How does a small protein hold on to a surface that mixes greasy side chains with charged ones? At this site, leucines, an isoleucine and tyrosines lie among lysines, glutamines and an aspartate, so a binder has to cover nonpolar surface without stranding the polar groups beside it. The target is a nuclear transport factor 2 family protein from Dyadobacter, and the binder is an 86-residue minibinder. All structures and binding outcomes here come from a structure prediction model, and none is measured.

Target sequence: MIDMKQFSNEWIEAWNDHDIEKILSHYSEDIEFYSPIIKQLGTNSEGVIRDKNTLKDYFQKALGLYPDLFFNLHEILVGTESLILFYSSVNNKKSAEFMQFDQEGKINFVRAHYN

Starting binder sequence: NEPEPPLEGETPNDFKYRLAGKAFVVFKEYLAENGITSLSGYSKKELIAILKEAIAKSPIAGQFRNVEFSESDRLFIIAMAAFEMQ

Co-folded model of the target and the binder:
Amino acid sequence: MIDMKQFSNEWIEAWNDHDIEKILSHYSEDIEFYSPIIKQLGTNSEGVIRDKNTLKDYFQKALGLYPDLFFNLHEILVGTESLILFYSSVNNKKSAEFMQFDQEGKINFVRAHYN
Amino acid sequence: NEPEPPLEGETPNDFKYRLAGKAFVVFKEYLAENGITSLSGYSKKELIAILKEAIAKSPIAGQFRNVEFSESDRLFIIAMAAFEMQ
């Protein structure tokens, strides 16, 4: 059983440290990562990344574009092997991120939401 | 101005992404200065050209002399700008 609060705090800390390897350590090799940002990139009509190396490249680019990136966790909502994180960035962008976990406690599915 | 050097220990990709971050700021400033409030009216090719022009006209244009952005890199910068504008 994943401690969802501990997981969320560690995930936020990894991002706030800009530690790409620590961030990626939270994700399964089988990741399906959905985001409207990915859809805007035009790489596919579904707006999804399905491999961890492409996800690493995506996260690294985001960290490069936002060198002051800092997430403030507001709330979590716990589901069956799943979690919704509600957090904001320093630029007042709000995010609600649905995460689903595999049996090893790694994220294997994400749907990201933004205001 | 002088080409931006990599930081000590910086990988080539980390260097490129840090410069992509500077290009992103330059692009957003150029859009604001020219009253461009939406990117939906431009083709992909037009947006790449606008980004290249923004960099070339920037006070820090020289910092980019030794970095080469791929089409994928440029489209990422453009997509993030579009995302912020919505």

The binder faces the target with helices 1 and 4. Substitutions are always in the binder, and each variant is made from and compared with the parent, the leading design at that point.

Q: Binder F24, on helix 1, rests against target L65 and Y66. What does F24E do?

A: Predicted binding is greatly reduced. E24 hydrogen-bonds to target Y66 but leaves L65. Binder Y17 trades target D57 and Q60 for G64, and binder D73 loses its salt bridge to target K61. A carboxylate is probably poor cover for this nonpolar patch.

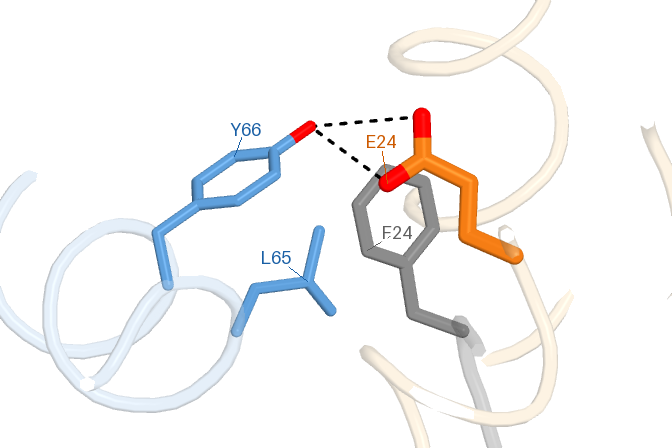
F24E beside target L65 and Y66, with the old side chain in gray, the new one in orange and target residues in blue. In every panel, a dashed line is a polar contact in that particular model; the text counts only contacts that most of the models share.

Q: Binder A20 on helix 1 grazes target L65, and S72 on helix 4 hydrogen-bonds to target K61. How do A20V and S72A fare together?

A: The variant scores below the parent. V20 still only grazes L65, A72 cannot hydrogen-bond to K61, and binder Y17 gains a hydrogen bond to target Q60. Removing a polar group near the lysine may hurt, but the valine could also be responsible.

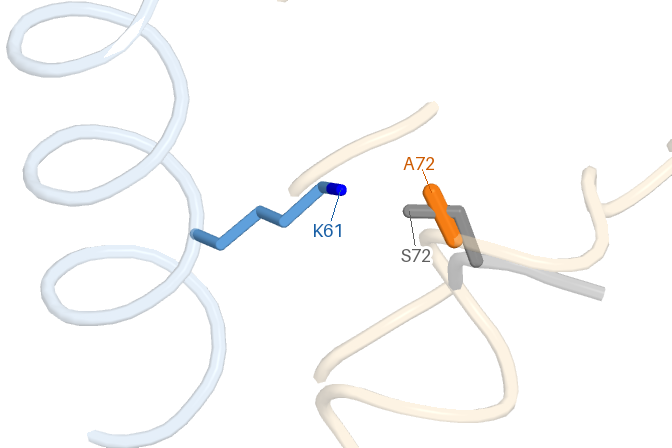
S72A beside target K61.

Q: Binder E84, on helix 4, lies against target Y66 and hydrogen-bonds to it. What follows from E84L?

A: Predicted binding is sharply reduced. Leucine keeps the contact but cannot make the hydrogen bond, which suggests that the tyrosine hydroxyl needs a polar partner here.

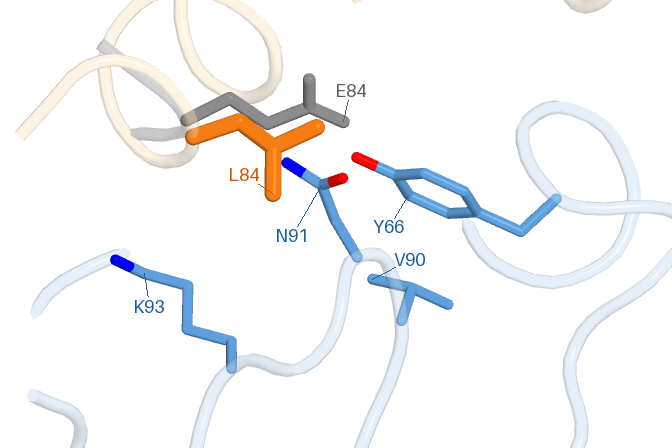
E84L with target Y66, V90, N91 and K93.

Q: F24K replaces the ring covering target L65 and Y66, while P59D alters a binder loop residue with no lasting target contact. What is the result?

A: This pair scores far below the parent. K24 only brushes those residues and D59 stays off the interface, although binder positions 83, 84 and 86 gain contacts around target N91 and K93. Lost nonpolar cover is a likely cause, as with F24E, but losing the proline may contribute.

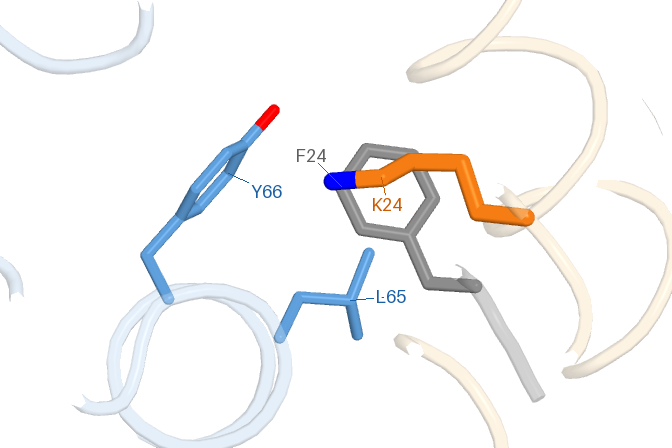
F24K next to target L65 and Y66.

Q: On binder helix 4, A79 touches target Q40 and L41, and E84 hydrogen-bonds to target Y66. What happens with A79R and E84H?

A: Predicted binding is much reduced. R79 hydrogen-bonds to the backbone of target L41, and H84 keeps a bond to Y66. However, binder S72 loses target K61, F76 loses target A62, and F83 shifts from target K93 toward Q40. The helix may be displaced, and either substitution could be the cause.

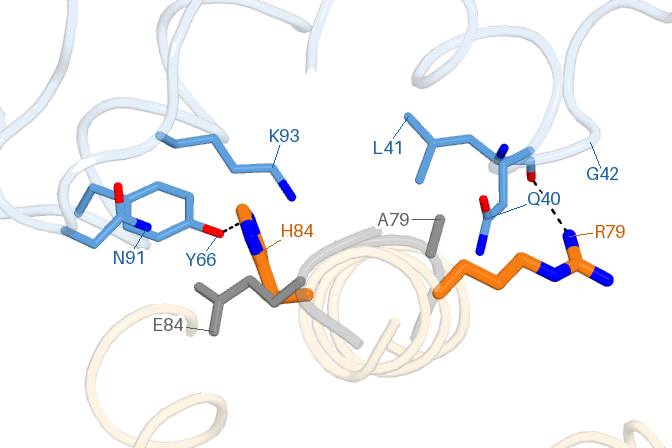
A79R and E84H among target Q40, L41, G42, Y66, N91 and K93.

Q: The serine at binder position 72 hydrogen-bonds to target K61. What does S72D do?

A: Predicted binding is improved, and this variant becomes the parent. D72 makes only glancing contact with target T43 and K61, and the hydrogen bond is gone, so direct contacts do not explain the gain. Negative charge near the lysine may help at a distance, something alanine could not offer.

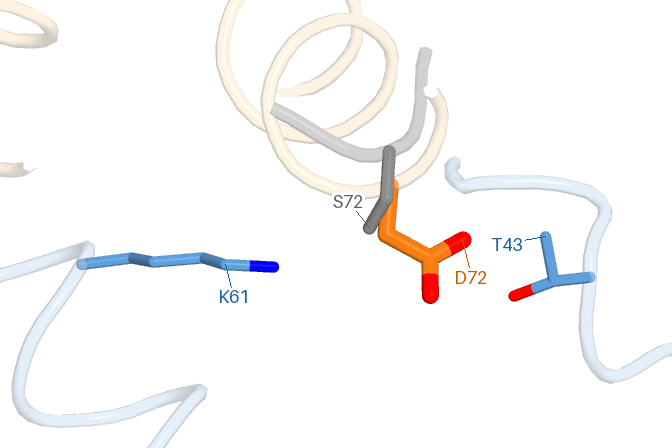
S72D near target T43 and K61.

Q: Binder F83, late in helix 4, lies against target I37, K93 and Y114. What is the effect of F83N?

A: Predicted binding is essentially unchanged, and the parent stays. N83 still touches I37 and Y114 and has a backbone hydrogen bond with K93, while binder A79 loses target Q40. An aromatic ring appears dispensable here.

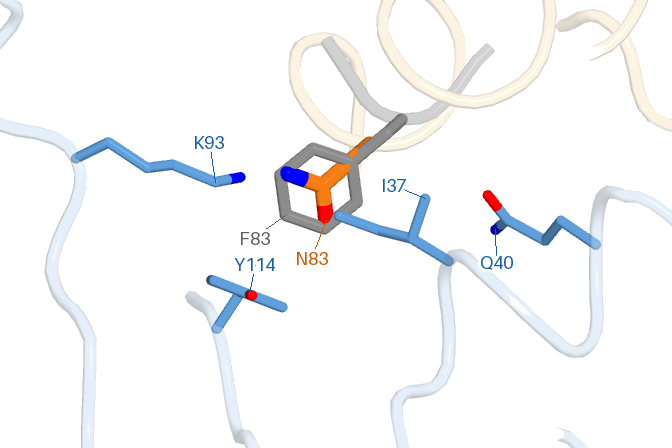
F83N with target I37, Q40, K93 and Y114.

Q: Binder F76, on helix 4, sits among target L41, Y58, K61, A62 and L65, and F83 meets target I37, K93 and Y114. How do F76D and F83Q fare?

A: The variant scores below the parent. D76 keeps L41 and forms a salt bridge with K61, but abandons Y58, A62 and L65, and binder D73 loses its own bridge. Q83 contacts only target Q40. New hydrogen bonds from binder N13 and D14 to target D57 and Q60 do not compensate. Emptying a largely nonpolar pocket probably costs something, though Q83 may share the blame.

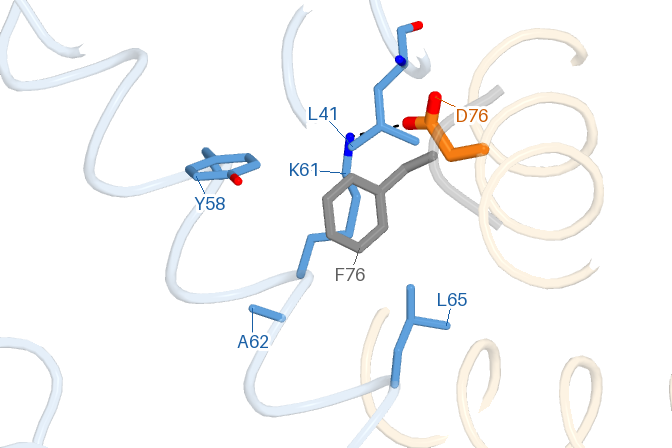
F76D among target L41, Y58, K61, A62 and L65.

Q: F76Y adds a hydroxyl to the ring in that pocket, and Q86L replaces the binder's terminal residue, which skims target Q40 and K93. What comes of the pair?

A: It scores far below the parent. The model cannot place this binder reliably, so there are no contacts from which to draw an explanation.

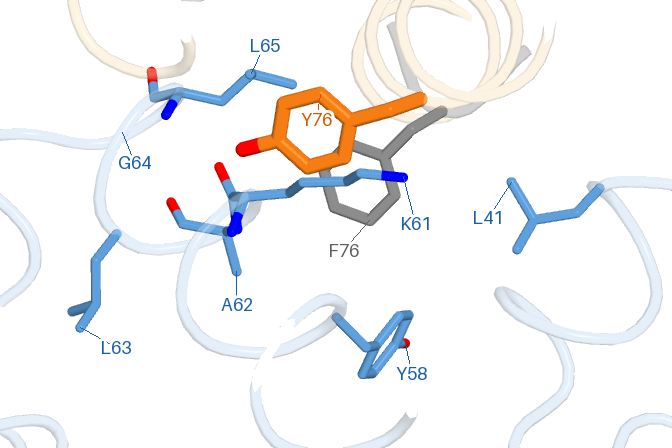
F76Y laid onto the earlier design's pose, with target L41, Y58, K61, A62, L63, G64 and L65.

Q: F76W enlarges the ring in the pocket, while F83A removes the ring beside target I37, K93 and Y114. What happens?

A: Predicted binding is strongly reduced. W76 keeps target Y58, K61, A62 and L65 but loses L41, A83 hardly reaches I37 and K93, and binder I77 comes off L65. Tryptophan may be too bulky, alanine too small, or both.

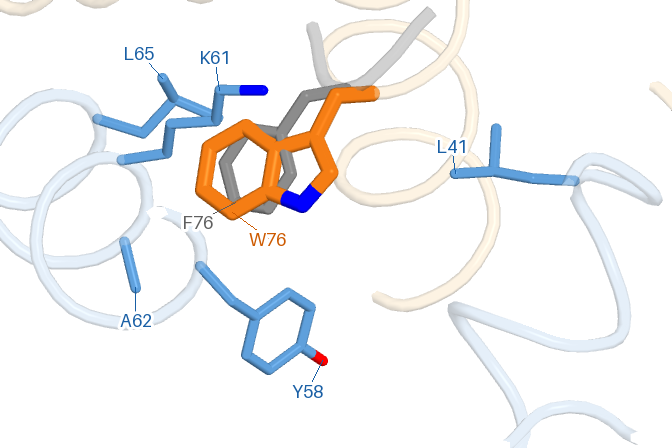
F76W with target L41, Y58, K61, A62 and L65.

Q: What does F76Y do alone, in place of the phenylalanine lying between target L41, Y58, K61, A62 and L65?

A: Predicted binding is reduced. Y76 keeps all those neighbours and adds hydrogen bonds to the backbone of target Y58 and A62, yet binder I77 loses L65. Burying the hydroxyl may cost more than these bonds return. The drop is milder than with Q86L included, suggesting that the leucine adds harm in that pairing.

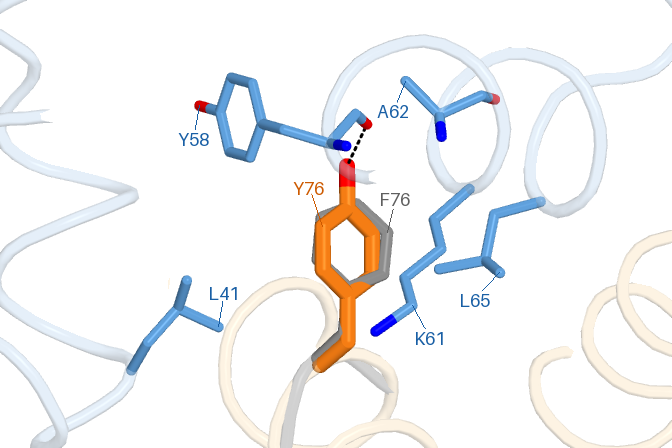
F76Y within target L41, Y58, K61, A62 and L65.

Q: Binder F83 touches target I37, K93 and Y114, and E84 hydrogen-bonds to target Y66. What about F83D with E84V?

A: The variant scores far below the parent, and no dependable bound arrangement emerges. Valine, like leucine, cannot hydrogen-bond to the tyrosine through its side chain, but this remains a guess, and the aspartate's part is unknown.

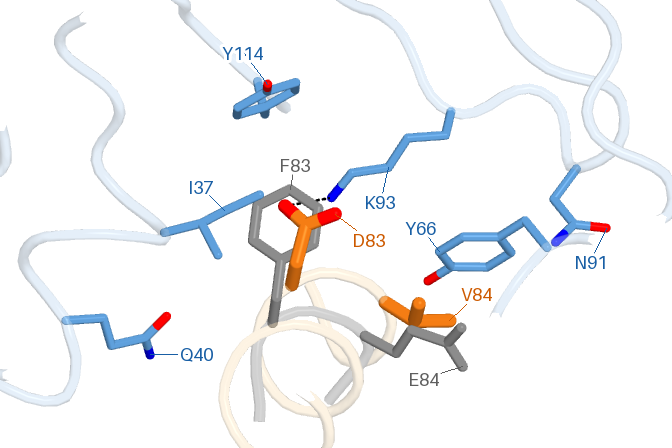
F83D and E84V with target I37, Q40, Y66, N91, K93 and Y114.

Q: Binder Y17, on helix 1, hydrogen-bonds to target D57 and leans on Q60 and K61, while E84 pairs with target Y66. How do Y17N and E84Q fare?

A: Predicted binding is improved, and both substitutions pass into the new parent. N17 touches only K61, and binder N13 gains a hydrogen bond to target Q60. Q84 keeps the bond to Y66 with less close contact, and binder I77 loses target L65. The smaller residue at 17 may let N13 approach, although neither substitution can take the credit alone.

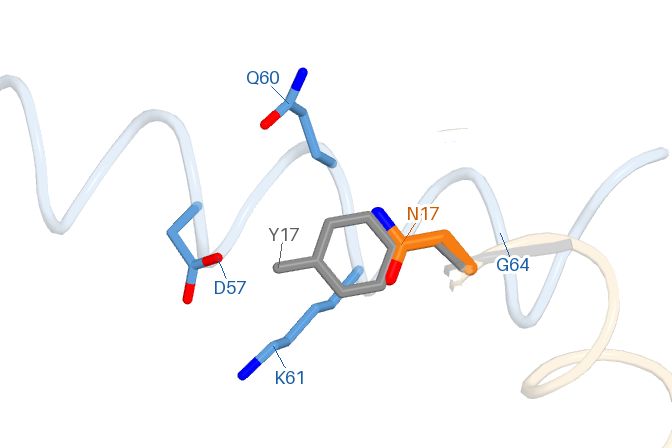
Y17N with target D57, Q60, K61 and G64.

Q: In this parent, binder F83 touches target P36, I37, K93 and Y114, and Q84 hydrogen-bonds to target Y66. What do F83N and Q84E do?

A: The variant scores above the parent and replaces it. N83 touches I37 and Y114 and has a backbone hydrogen bond with K93, while E84 both bonds to Y66 and lies against it. Binder I77 regains target L65, and binder Q86 hydrogen-bonds to the backbone of target Y114 and N115. The binder's tail seems to settle more closely. Since F83N was neutral earlier, the gain may come from the restored glutamate or from the combination with N17.

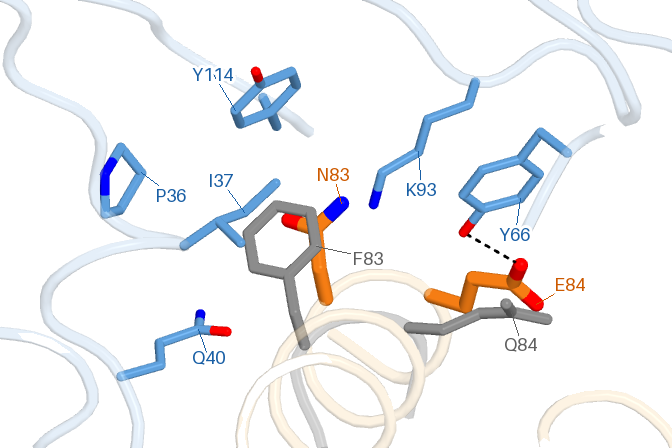
F83N and Q84E with target P36, I37, Q40, Y66, K93 and Y114.

Q: Binder D73, on helix 4, forms a salt bridge with target K61. What follows from D73R?

A: Predicted binding is reduced. R73 still touches the lysine, but the bridge is gone, and binder Q86 loses its bond to target Y114. Replacing attraction with repulsion between like charges is the likely reason.

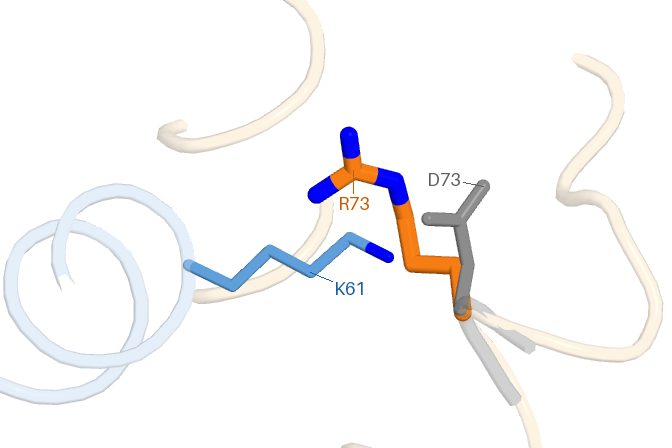
D73R beside target K61.

Q: Binder N17 touches target K61, and F24 covers target L65 and Y66. What is the effect of N17Y with F24L?

A: This pair scores far below the parent. Y17 reaches target Q60, K61 and G64, while L24 keeps only Y66. Binder A20 now meets L65, but binder N13 loses Q60, D73 loses its salt bridge, and I77 leaves L65. Leucine may be too small to span the patch, though the tyrosine could contribute to the drop.

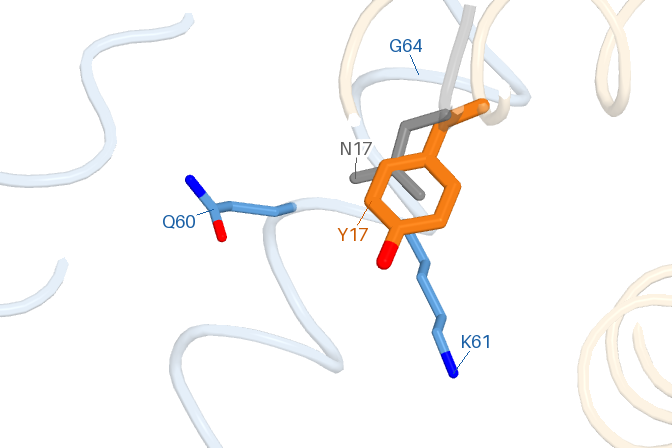
N17Y with target Q60, K61 and G64.

Q: N17Y again replaces the asparagine beside target K61, now with V25P at a helix 1 position that has no persistent target contact. What happens?

A: Predicted binding is reduced. Y17 lies against target Q60 and K61, and P25 stays clear of the target. Binder N13 again loses its bond to Q60, supporting the idea that tyrosine gets in its way. Proline may also disturb the helix.

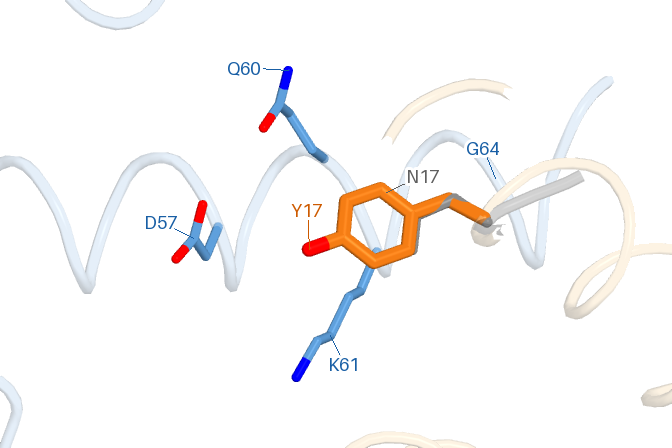
N17Y near target D57, Q60, K61 and G64.

Q: Binder N13, on helix 1, hydrogen-bonds to target Q60, and E84 does so to target Y66. How do N13P and E84I fare?

A: Predicted binding is greatly reduced. P13 makes no lasting contact, and I84 touches Y66 without bonding to it. Binder I77 loses target L65, and Q86 loses its bond to target Y114 and its close contact with N115. The result echoes E84L, although the proline may add to the damage.

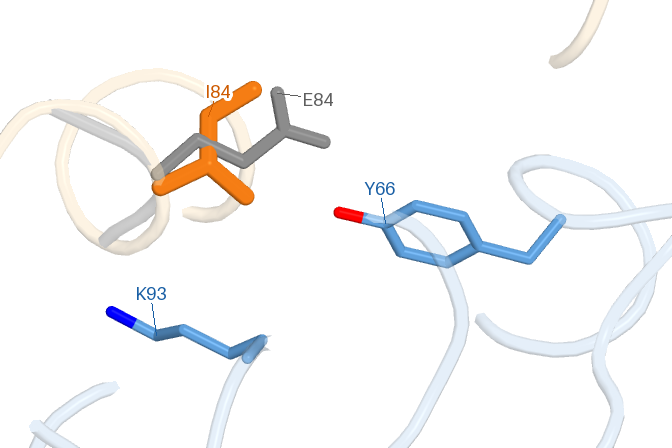
E84I beside target Y66 and K93.

The best design overall carries Y17N, S72D and F83N, with glutamate back at position 84. It scores far above the starting binder, and its interface is predicted with confidence.

Final binder sequence: NEPEPPLEGETPNDFKNRLAGKAFVVFKEYLAENGITSLSGYSKKELIAILKEAIAKSPIAGQFRNVEFSEDDRLFIIAMAANEMQ

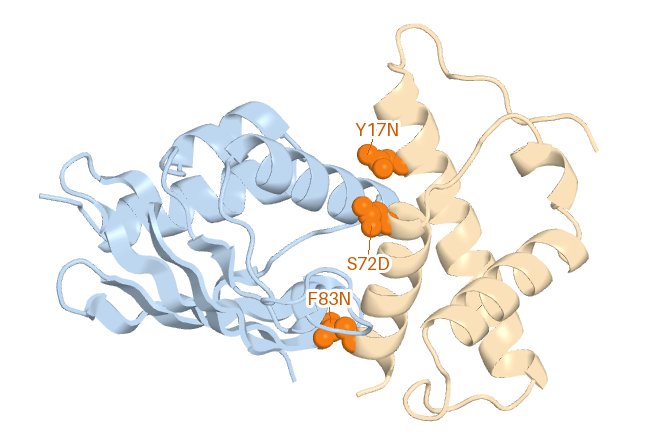
The whole final complex, with the target in pale blue, the binder in pale orange and the side chains that differ from the start as orange spheres.

For this target, the predictions favor a nonpolar centre with polar partners around it. Binder F76 fills the pocket formed by target Y58, K61, A62 and L65, and F24 spans target L65 and Y66. No variant replacing either phenylalanine matches its parent. Binder I77 and M80 add cover over L65, with M80 also reaching target I37 and Y66, though neither is varied here.

Around that centre, the predictions favor acidic residues at binder positions 72 and 73 near target K61, and a hydrogen-bonding side chain at 84 for target Y66, with glutamate in the best design. Small amides suit positions 17 and 83 in combination, accompanying hydrogen bonds from binder N13 to target Q60 and from binder Q86 to the target's C-terminal backbone. The changes to avoid are a charge at 24, a hydroxyl at 76, a positive residue at 73 and a purely nonpolar side chain at 84.